# Substitutions in a minibinder against a clostridial phosphotransferase family enzyme

The target was a phosphotransferase family enzyme from Clostridia.

Target sequence: MKNFTGELPVRDKYFFIERYLEIMRIKKYDKVDAFKEYGDELWEKIKNLPRGYCHCDLYRGNIHQDSSGILRVMDFDTSCIAFPMYDVALFCNDTNWYNFEYDGYEKSKVRLEQFLKGYLKYYSLSREEIAAFYDMIAVYHFQLQATIMEVYGYDCVGVDYFDKQYDWLIKWKEQCKAMNKL

Starting binder sequence: GRDFTREEVEEIVLALAEERGHELSAEELEAIIDAATRNSPNENMRQFYLYVTLRKAGMSDELIEEIMDALN

All structures and binding effects described here came from computation, not experiment.

## Step 1: Tyr49→Leu and Ile64→Trp

Binder Tyr49 rested against target Ile63 and Leu71, while binder Ile64 grazed target Tyr98. Engineered into the starting baseline, these substitutions were predicted to loosen binding. No reliable bound arrangement emerged, leaving the cause unclear, and both were dropped.

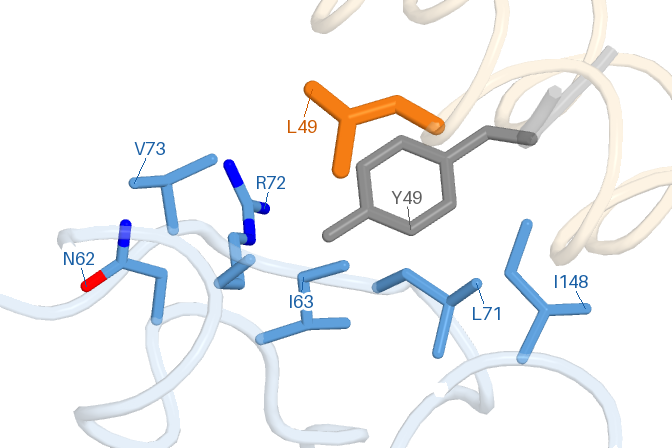
Tyr49→Leu, with the old side chain gray, the new one orange, and target residues including Ile63 and Leu71 blue. In every panel, a dashed line is a polar contact in that particular model; some don't hold up in repeat predictions, and the text doesn't count them.

## Step 2: Arg38→His and Asp69→Asn

Binder Arg38 hydrogen-bonded to the backbone of target Leu71, and binder Asp69 lightly touched target Asn99. Relative to the baseline, predicted affinity was essentially unchanged. His38 had no steady partner, while Asn69 hydrogen-bonded to target Asn99, perhaps offsetting that loss. Neither was kept.

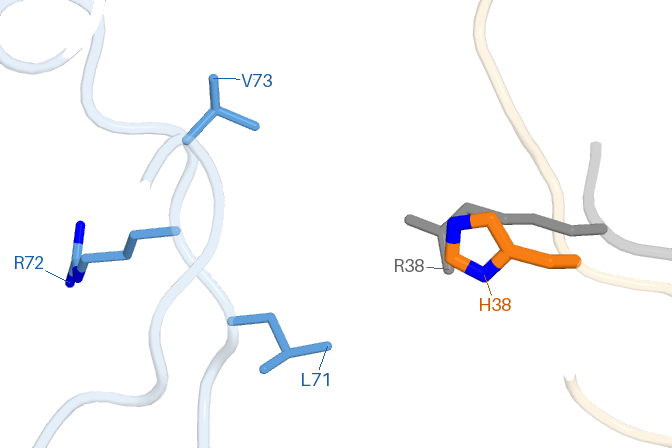
Arg38→His with target Leu71, Arg72 and Val73.

## Step 3: Tyr49→Met and Arg55→Leu

Binder Tyr49 contacted target Ile63 and Leu71. Binder Arg55 lay along the target's Cys156–Gly158 loop, hydrogen-bonding to its backbone at Asp155 and Cys156. The modelled affinity conferred by the pair roughly equalled that of the baseline, which stayed.

The binder docked differently, with Met49 on target Tyr152 and Leu55 against target Asp160, Tyr161 and Lys164. The tie therefore said little about either substitution in the original arrangement.

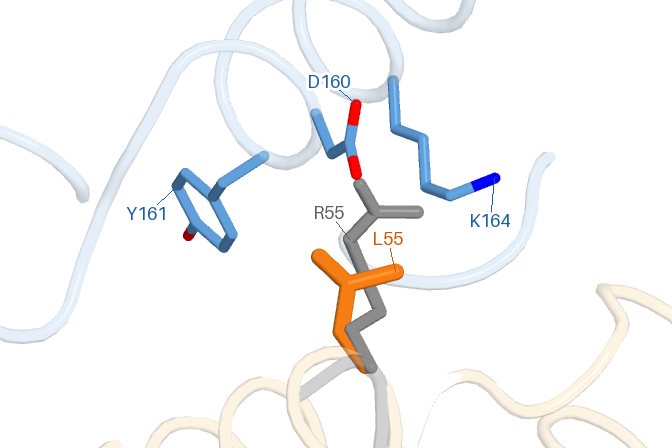
Arg55→Leu with target Asp160, Tyr161 and Lys164, the old binder overlaid on the new pose.

## Step 4: Asp34→Trp and Asn44→Leu

Binder Asp34 had no stable contact. Binder Asn44 sat against target Trp97 and Tyr140 and hydrogen-bonded to target Asn93 and the Thr95 backbone. Built into the baseline, the substitutions weakened computed binding and were discarded.

Trp34 found no partner, while Leu44 met target Trp97, Tyr140, His141 and Leu144. Nonpolar contact probably could not repay the lost amide hydrogen bonds, though Trp34 may also have contributed.

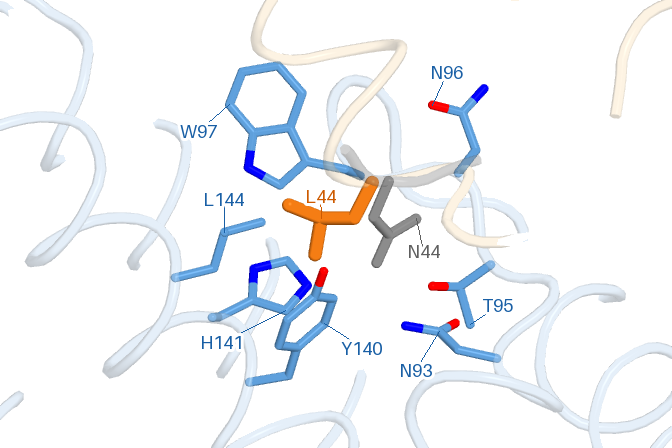
Asn44→Leu with target Asn93, Thr95, Trp97 and Tyr140.

## Step 5: Tyr49→Leu and Arg55→Lys

Binder Tyr49 leaned on target Ile63 and Leu71, and binder Arg55 bonded to the target backbone at Asp155 and Cys156. Against the baseline, expected affinity was lowered, and neither substitution was retained.

Leu49 contacted target Tyr59, Lys55 only brushed target Cys156, and binder Tyr51 lost its hydrogen bond to target Gly158. A weaker hold on that loop was one possible cause.

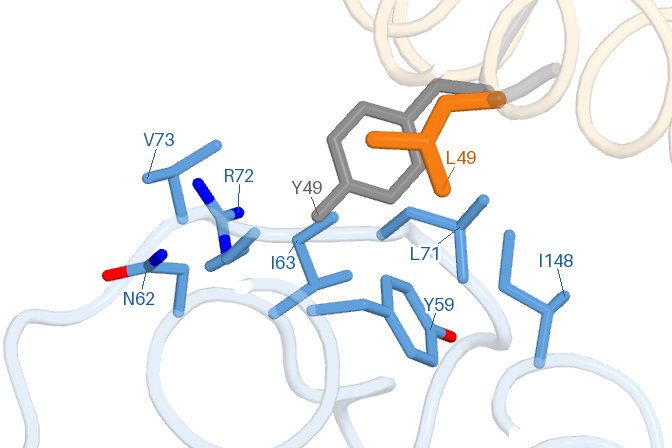
Tyr49→Leu with target Tyr59, Ile63 and Leu71.

## Step 6: Gln47→Met and Tyr51→Thr

Binder Gln47 lay against target Trp97 and hydrogen-bonded to its backbone. Binder Tyr51 nestled among target Trp97, Tyr98, Val157 and Tyr161, bonding to the Gly158 backbone. The predicted affinity of this variant trailed the baseline's by a wide margin, and it was dropped.

The binder could not be placed with confidence. Removing an aromatic ring along with backbone hydrogen bonds plausibly dismantled the core of the interface.

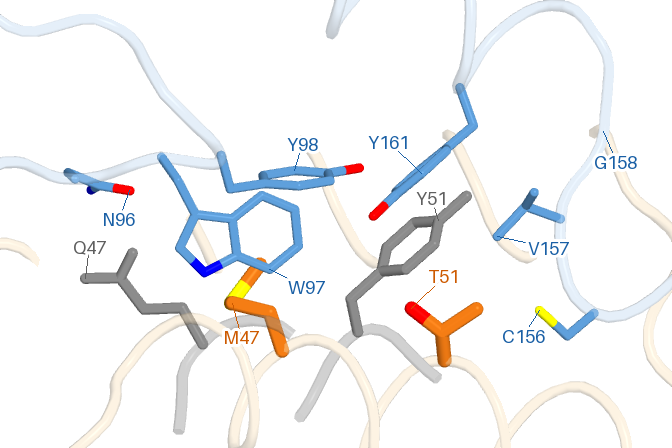
Tyr51→Thr and Gln47→Met with target Trp97, Tyr98, Gly158 and Tyr161.

## Step 7: Phe48→Tyr and Tyr51→Lys

Binder Phe48 occupied a largely nonpolar patch of target Trp97, Leu144, Gln145, Ile148 and Val157, beside the aromatic cluster around binder Tyr51. Introduced into the baseline, the pair was predicted to loosen binding greatly and was rejected.

No dependable complex emerged. Burying a new hydroxyl or a lysine charge could have been costly, as could losing the Tyr51 ring.

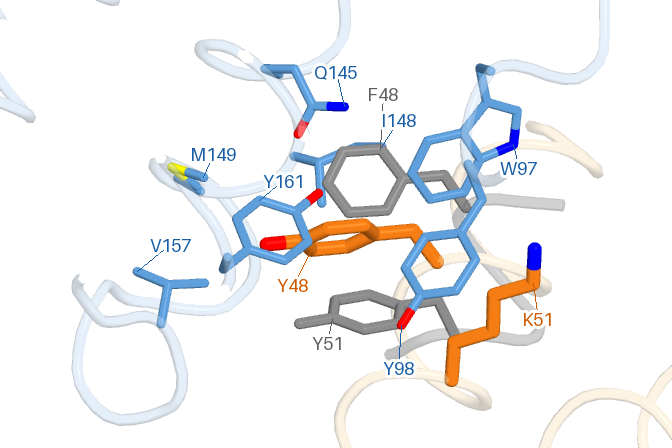
Phe48→Tyr and Tyr51→Lys with target Trp97, Tyr98, Ile148 and Tyr161.

## Step 8: Glu43→Arg and Glu65→Asp

Binder Glu43, early in helix 3, had no steady partner. Binder Glu65, in helix 4, hydrogen-bonded to target Tyr98 and formed a salt bridge with target Lys164. Relative to the baseline, computed affinity was raised, and this variant became the new baseline.

The binder shifted. Arg43 formed a salt bridge with target Glu101, bonded to the Asp94 backbone and lay along Thr95 and Asn96, despite the nearby positive charge of target Lys107. Asp65 kept only the Tyr98 bond, while binder Asn42, Asn44 and Gln47 gained hydrogen bonds. Arginine's fit to this acidic loop seemed the likelier cause, although it was not tested alone.

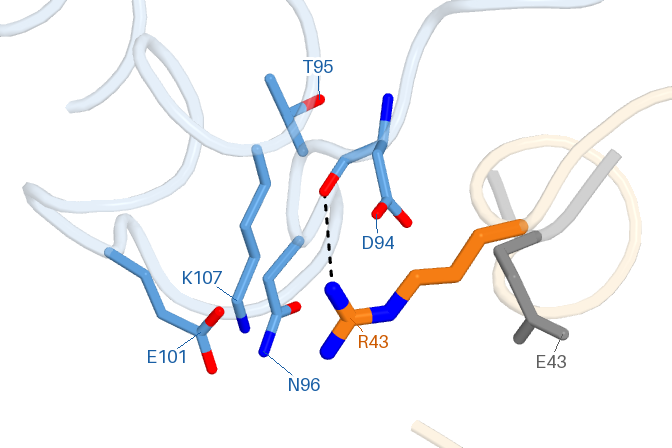
Glu43→Arg with target Asp94, Thr95, Asn96, Glu101 and Lys107.

## Step 9: Arg38→Val and Arg43→Thr

Binder Arg38 now lacked a steady contact, whereas binder Arg43 engaged the target's Asp94–Glu101 loop. The modelled affinity conferred by these substitutions fell short of the baseline, which stood. Val38 remained unengaged and Thr43 merely skimmed target Thr95, suggesting that a short, neutral side chain could not replace arginine.

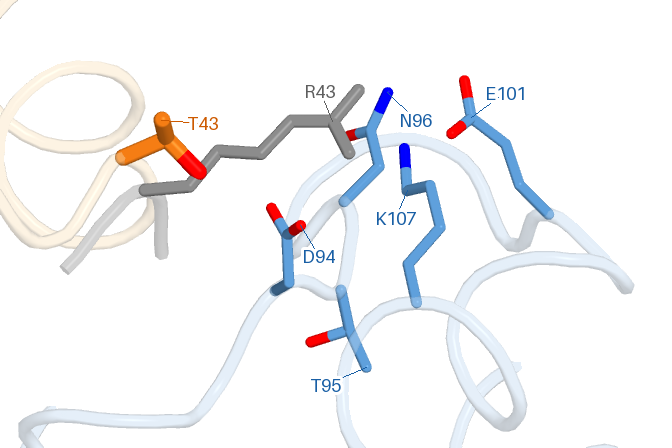
Arg43→Thr with target Asp94, Thr95 and Glu101.

## Step 10: Phe48→Met and Arg55→Lys

Binder Phe48 touched target Trp97, Leu144, Gln145, Ile148, Val157 and Tyr161, and binder Arg55 bonded to the target's Asp155–Val157 backbone. Placed in the baseline, the pair roughly preserved predicted binding and was not adopted.

Met48 retained target Trp97, Leu144 and Ile148, while Lys55 rested on target Val157 and Gly158 without hydrogen bonds. New contacts elsewhere, including binder Lys56 against target Tyr152, may have compensated.

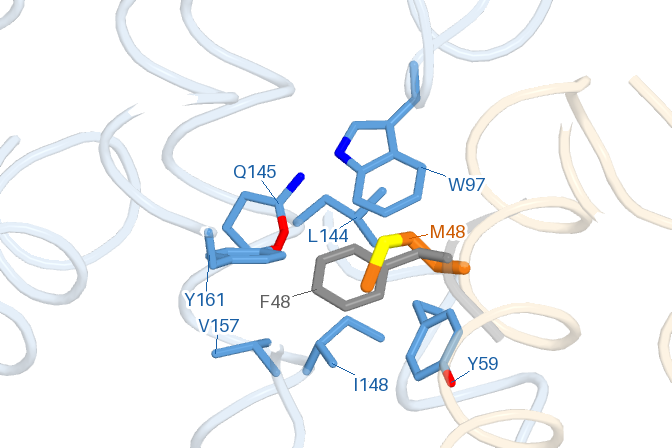
Phe48→Met with target Trp97, Leu144 and Ile148.

## Step 11: Asn42→Asp and Phe48→Met

Binder Asn42, in the loop before helix 3, hydrogen-bonded to target Tyr140 and the Leu90 backbone; binder Phe48 filled its nonpolar patch. Compared with the baseline, expected affinity was neither clearly raised nor lowered, so the baseline stayed.

Asp42 held target Tyr140 but lost Leu90, and Met48 touched target Trp97, Ile148 and Tyr161. Binder Asn44 traded its bond to target Asn93 for bonding to Trp97, possibly balancing the losses.

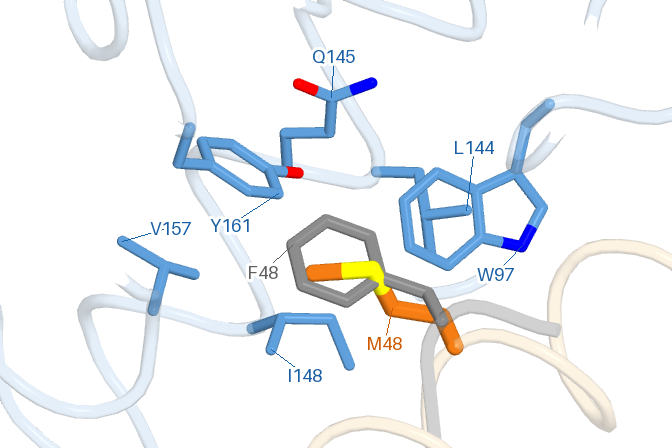
Phe48→Met with target Trp97, Ile148 and Tyr161.

## Step 12: Arg43→Asp and Arg55→Leu

These binder arginines held separate target loops, around Glu101 and Cys156 respectively. The computed affinity after replacing both lagged far behind the baseline, and the variant was discarded.

In a shifted pose, Asp43 had no stable contact and Leu55 only grazed target Ile148, Cys156 and Val157. The acidic loop probably repelled aspartate, and leucine's side chain could not donate hydrogen bonds.

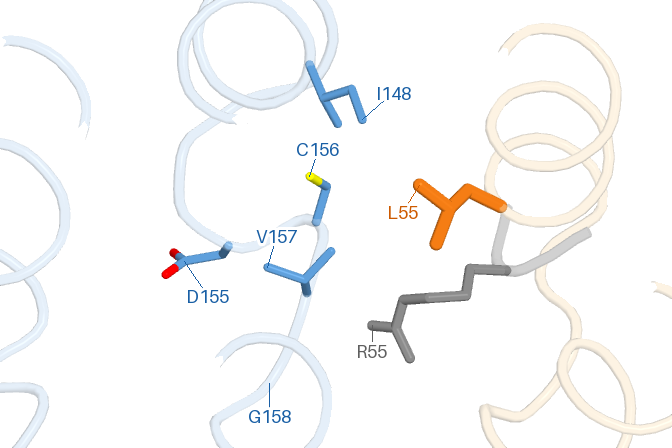
Arg55→Leu with target Ile148, Asp155, Cys156 and Val157.

## Step 13: Asn42→Tyr and Met68→Tyr

Binder Asn42 linked target Leu90 and Tyr140, while binder Met68 leaned on target Tyr98. Engineered into the baseline, the tyrosines sharply loosened modelled binding and were dropped.

Tyr42 lay on target Leu90 and Phe91 without the former hydrogen bonds. Tyr68 contacted target Trp97 and Tyr98 and bonded to Asn96, but binder Asn44 and Gln47 lost bonds to target Thr95 and Asn96. The added bulk may have disturbed this polar network.

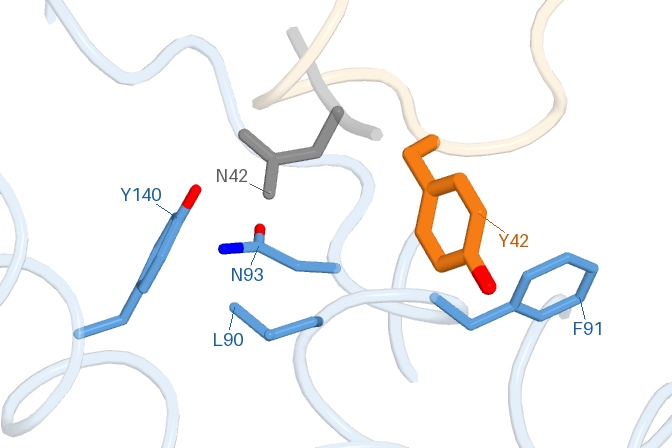
Asn42→Tyr with target Leu90, Phe91, Asn93 and Tyr140.

## Step 14: Asn42→Ile and Tyr51→Ala

Binder Asn42 bonded to target Leu90 and Tyr140, and binder Tyr51 sat among target Trp97, Tyr98, Val157 and Tyr161. Relative to the baseline, predicted affinity was greatly lowered, and the pair was rejected. As with the earlier Tyr51 replacements, docking was uncertain, which pointed to that ring's importance without isolating it.

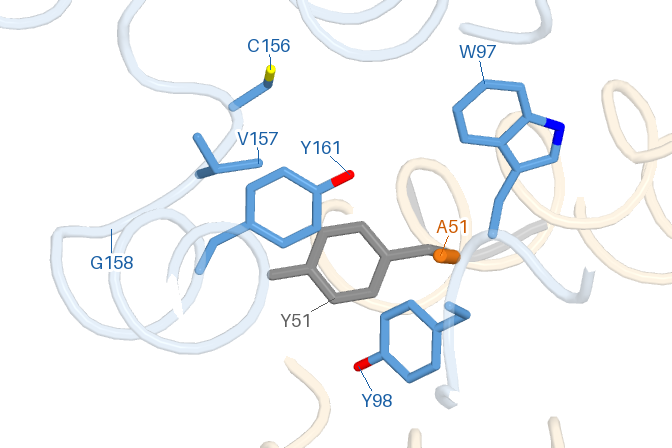
Tyr51→Ala with target Trp97, Tyr98, Val157 and Tyr161.

## Step 15: Asn39→Asp and Phe48→Met

Binder Asn39 made glancing contact with target Arg60, and binder Phe48 covered the patch around target Trp97 and Ile148. The predicted affinity conferred by the pair exceeded that of the baseline, and both were carried forward.

Asp39 had no steady partner, Met48 contacted target Trp97, Leu144, Gln145 and Ile148, and binder Pro41 gained contact with target Leu58. These contacts did not clearly explain the gain, and Met48 had only tied in its earlier pairings.

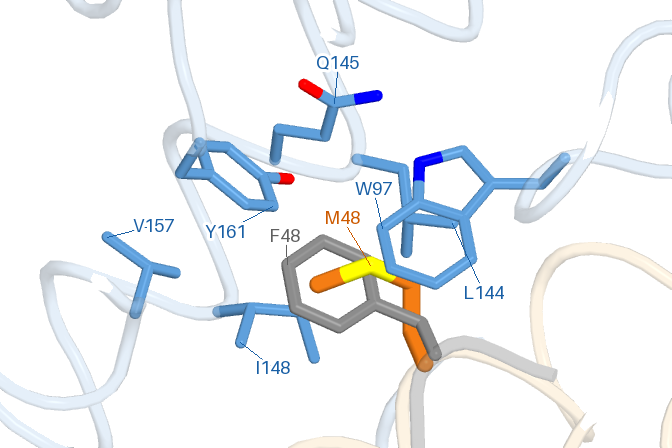
Phe48→Met with target Trp97, Leu144, Gln145 and Ile148.

## Step 16: Arg43→Lys and Ile64→Phe

Binder Arg43 paired with target Glu101 and lay along Asp94–Asn96; binder Ile64 scarcely reached target Tyr98. Added to the new baseline, the substitutions weakened computed binding and were not kept.

Lys43 formed a salt bridge with target Asp94 instead, Phe64 still only brushed Tyr98, and binder Arg55 lost its bonds to target Asp155 and Cys156. Positive charge alone seemed insufficient at position 43, where arginine's reach and flat guanidinium group may have mattered.

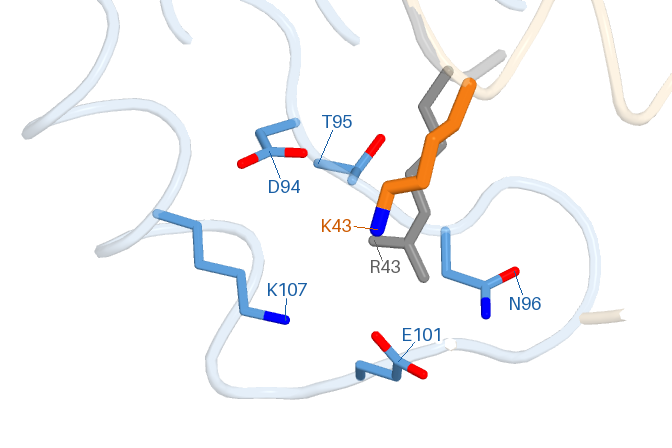
Arg43→Lys with target Asp94, Glu101 and Lys107.

## Step 17: Thr53→Met and Arg55→His

Binder Thr53 had no lasting contact, while binder Arg55 bonded to the target's Asp155–Val157 backbone. Against the baseline, modelled affinity was about level, and neither substitution was adopted.

Met53 reached target Tyr152, and His55 kept the backbone bonds to target Asp155 and Val157. Histidine apparently filled much of arginine's role, perhaps helped by the added packing.

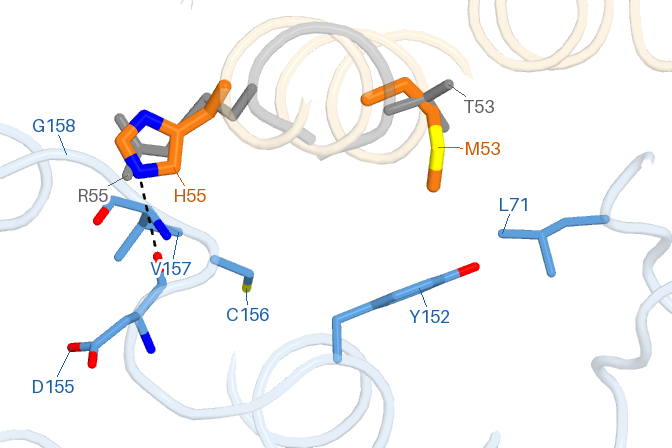
Arg55→His and Thr53→Met with target Tyr152, Asp155, Cys156 and Val157.

## Step 18: Ser40→Thr and Asn72→Gln

Binder Ser40 had no steady partner, and the binder's terminal Asn72 hydrogen-bonded to target Asn96 and Glu101. The expected affinity conferred by the pair approximately matched the baseline, which was retained. Thr40 grazed target Tyr59 and Gln72 kept only the Asn96 bond, suggesting that the terminal bond to Glu101 contributed little.

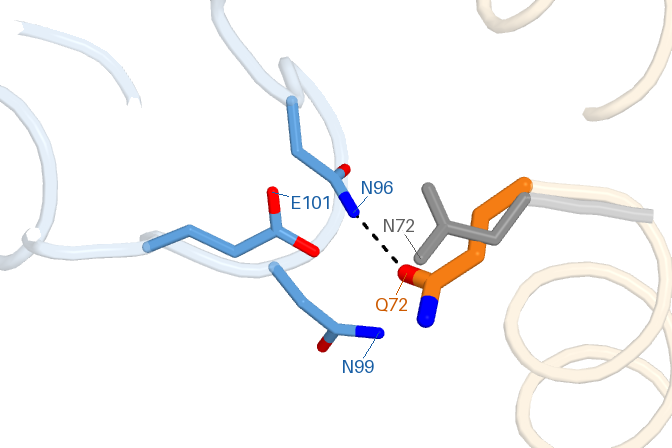
Asn72→Gln with target Asn96, Asn99 and Glu101.

## The final design and what the target favored

The best design came from step 15 and carried Asn39→Asp, Glu43→Arg, Phe48→Met and Glu65→Asp. It was predicted to bind far better than the start, with a confidently modelled interface.

Final binder sequence: GRDFTREEVEEIVLALAEERGHELSAEELEAIIDAATRDSPNRNMRQMYLYVTLRKAGMSDELIDEIMDALN

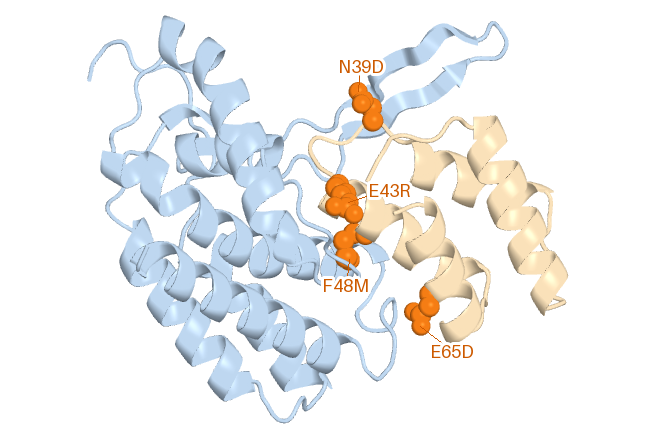
The final complex, with the target pale blue, the binder pale orange and side chains that differ from the start as orange spheres.

The predictions favored a binder whose helix 3 joined a nonpolar center to polar contacts at either end, though paired substitutions left each position's role an inference. At the center, binder position 51 suited tyrosine, fitted against target Trp97, Tyr98 and Tyr161, and position 48 suited methionine or phenylalanine against target Trp97, Leu144 and Ile148.

At one end, the models favored binder Arg43 facing target Glu101, small polar residues at 42 and 44 near target Tyr140, and Gln47 bonding to the target's Trp97 backbone. At the other, arginine or histidine at binder position 55 could bond to the target's Asp155–Val157 backbone. Binder Asp65 and Met68 added support at target Tyr98.

The predictions argued against replacing binder Tyr51 or Arg43, putting bulky or nonpolar side chains at 42 or 44, and using leucine at 49.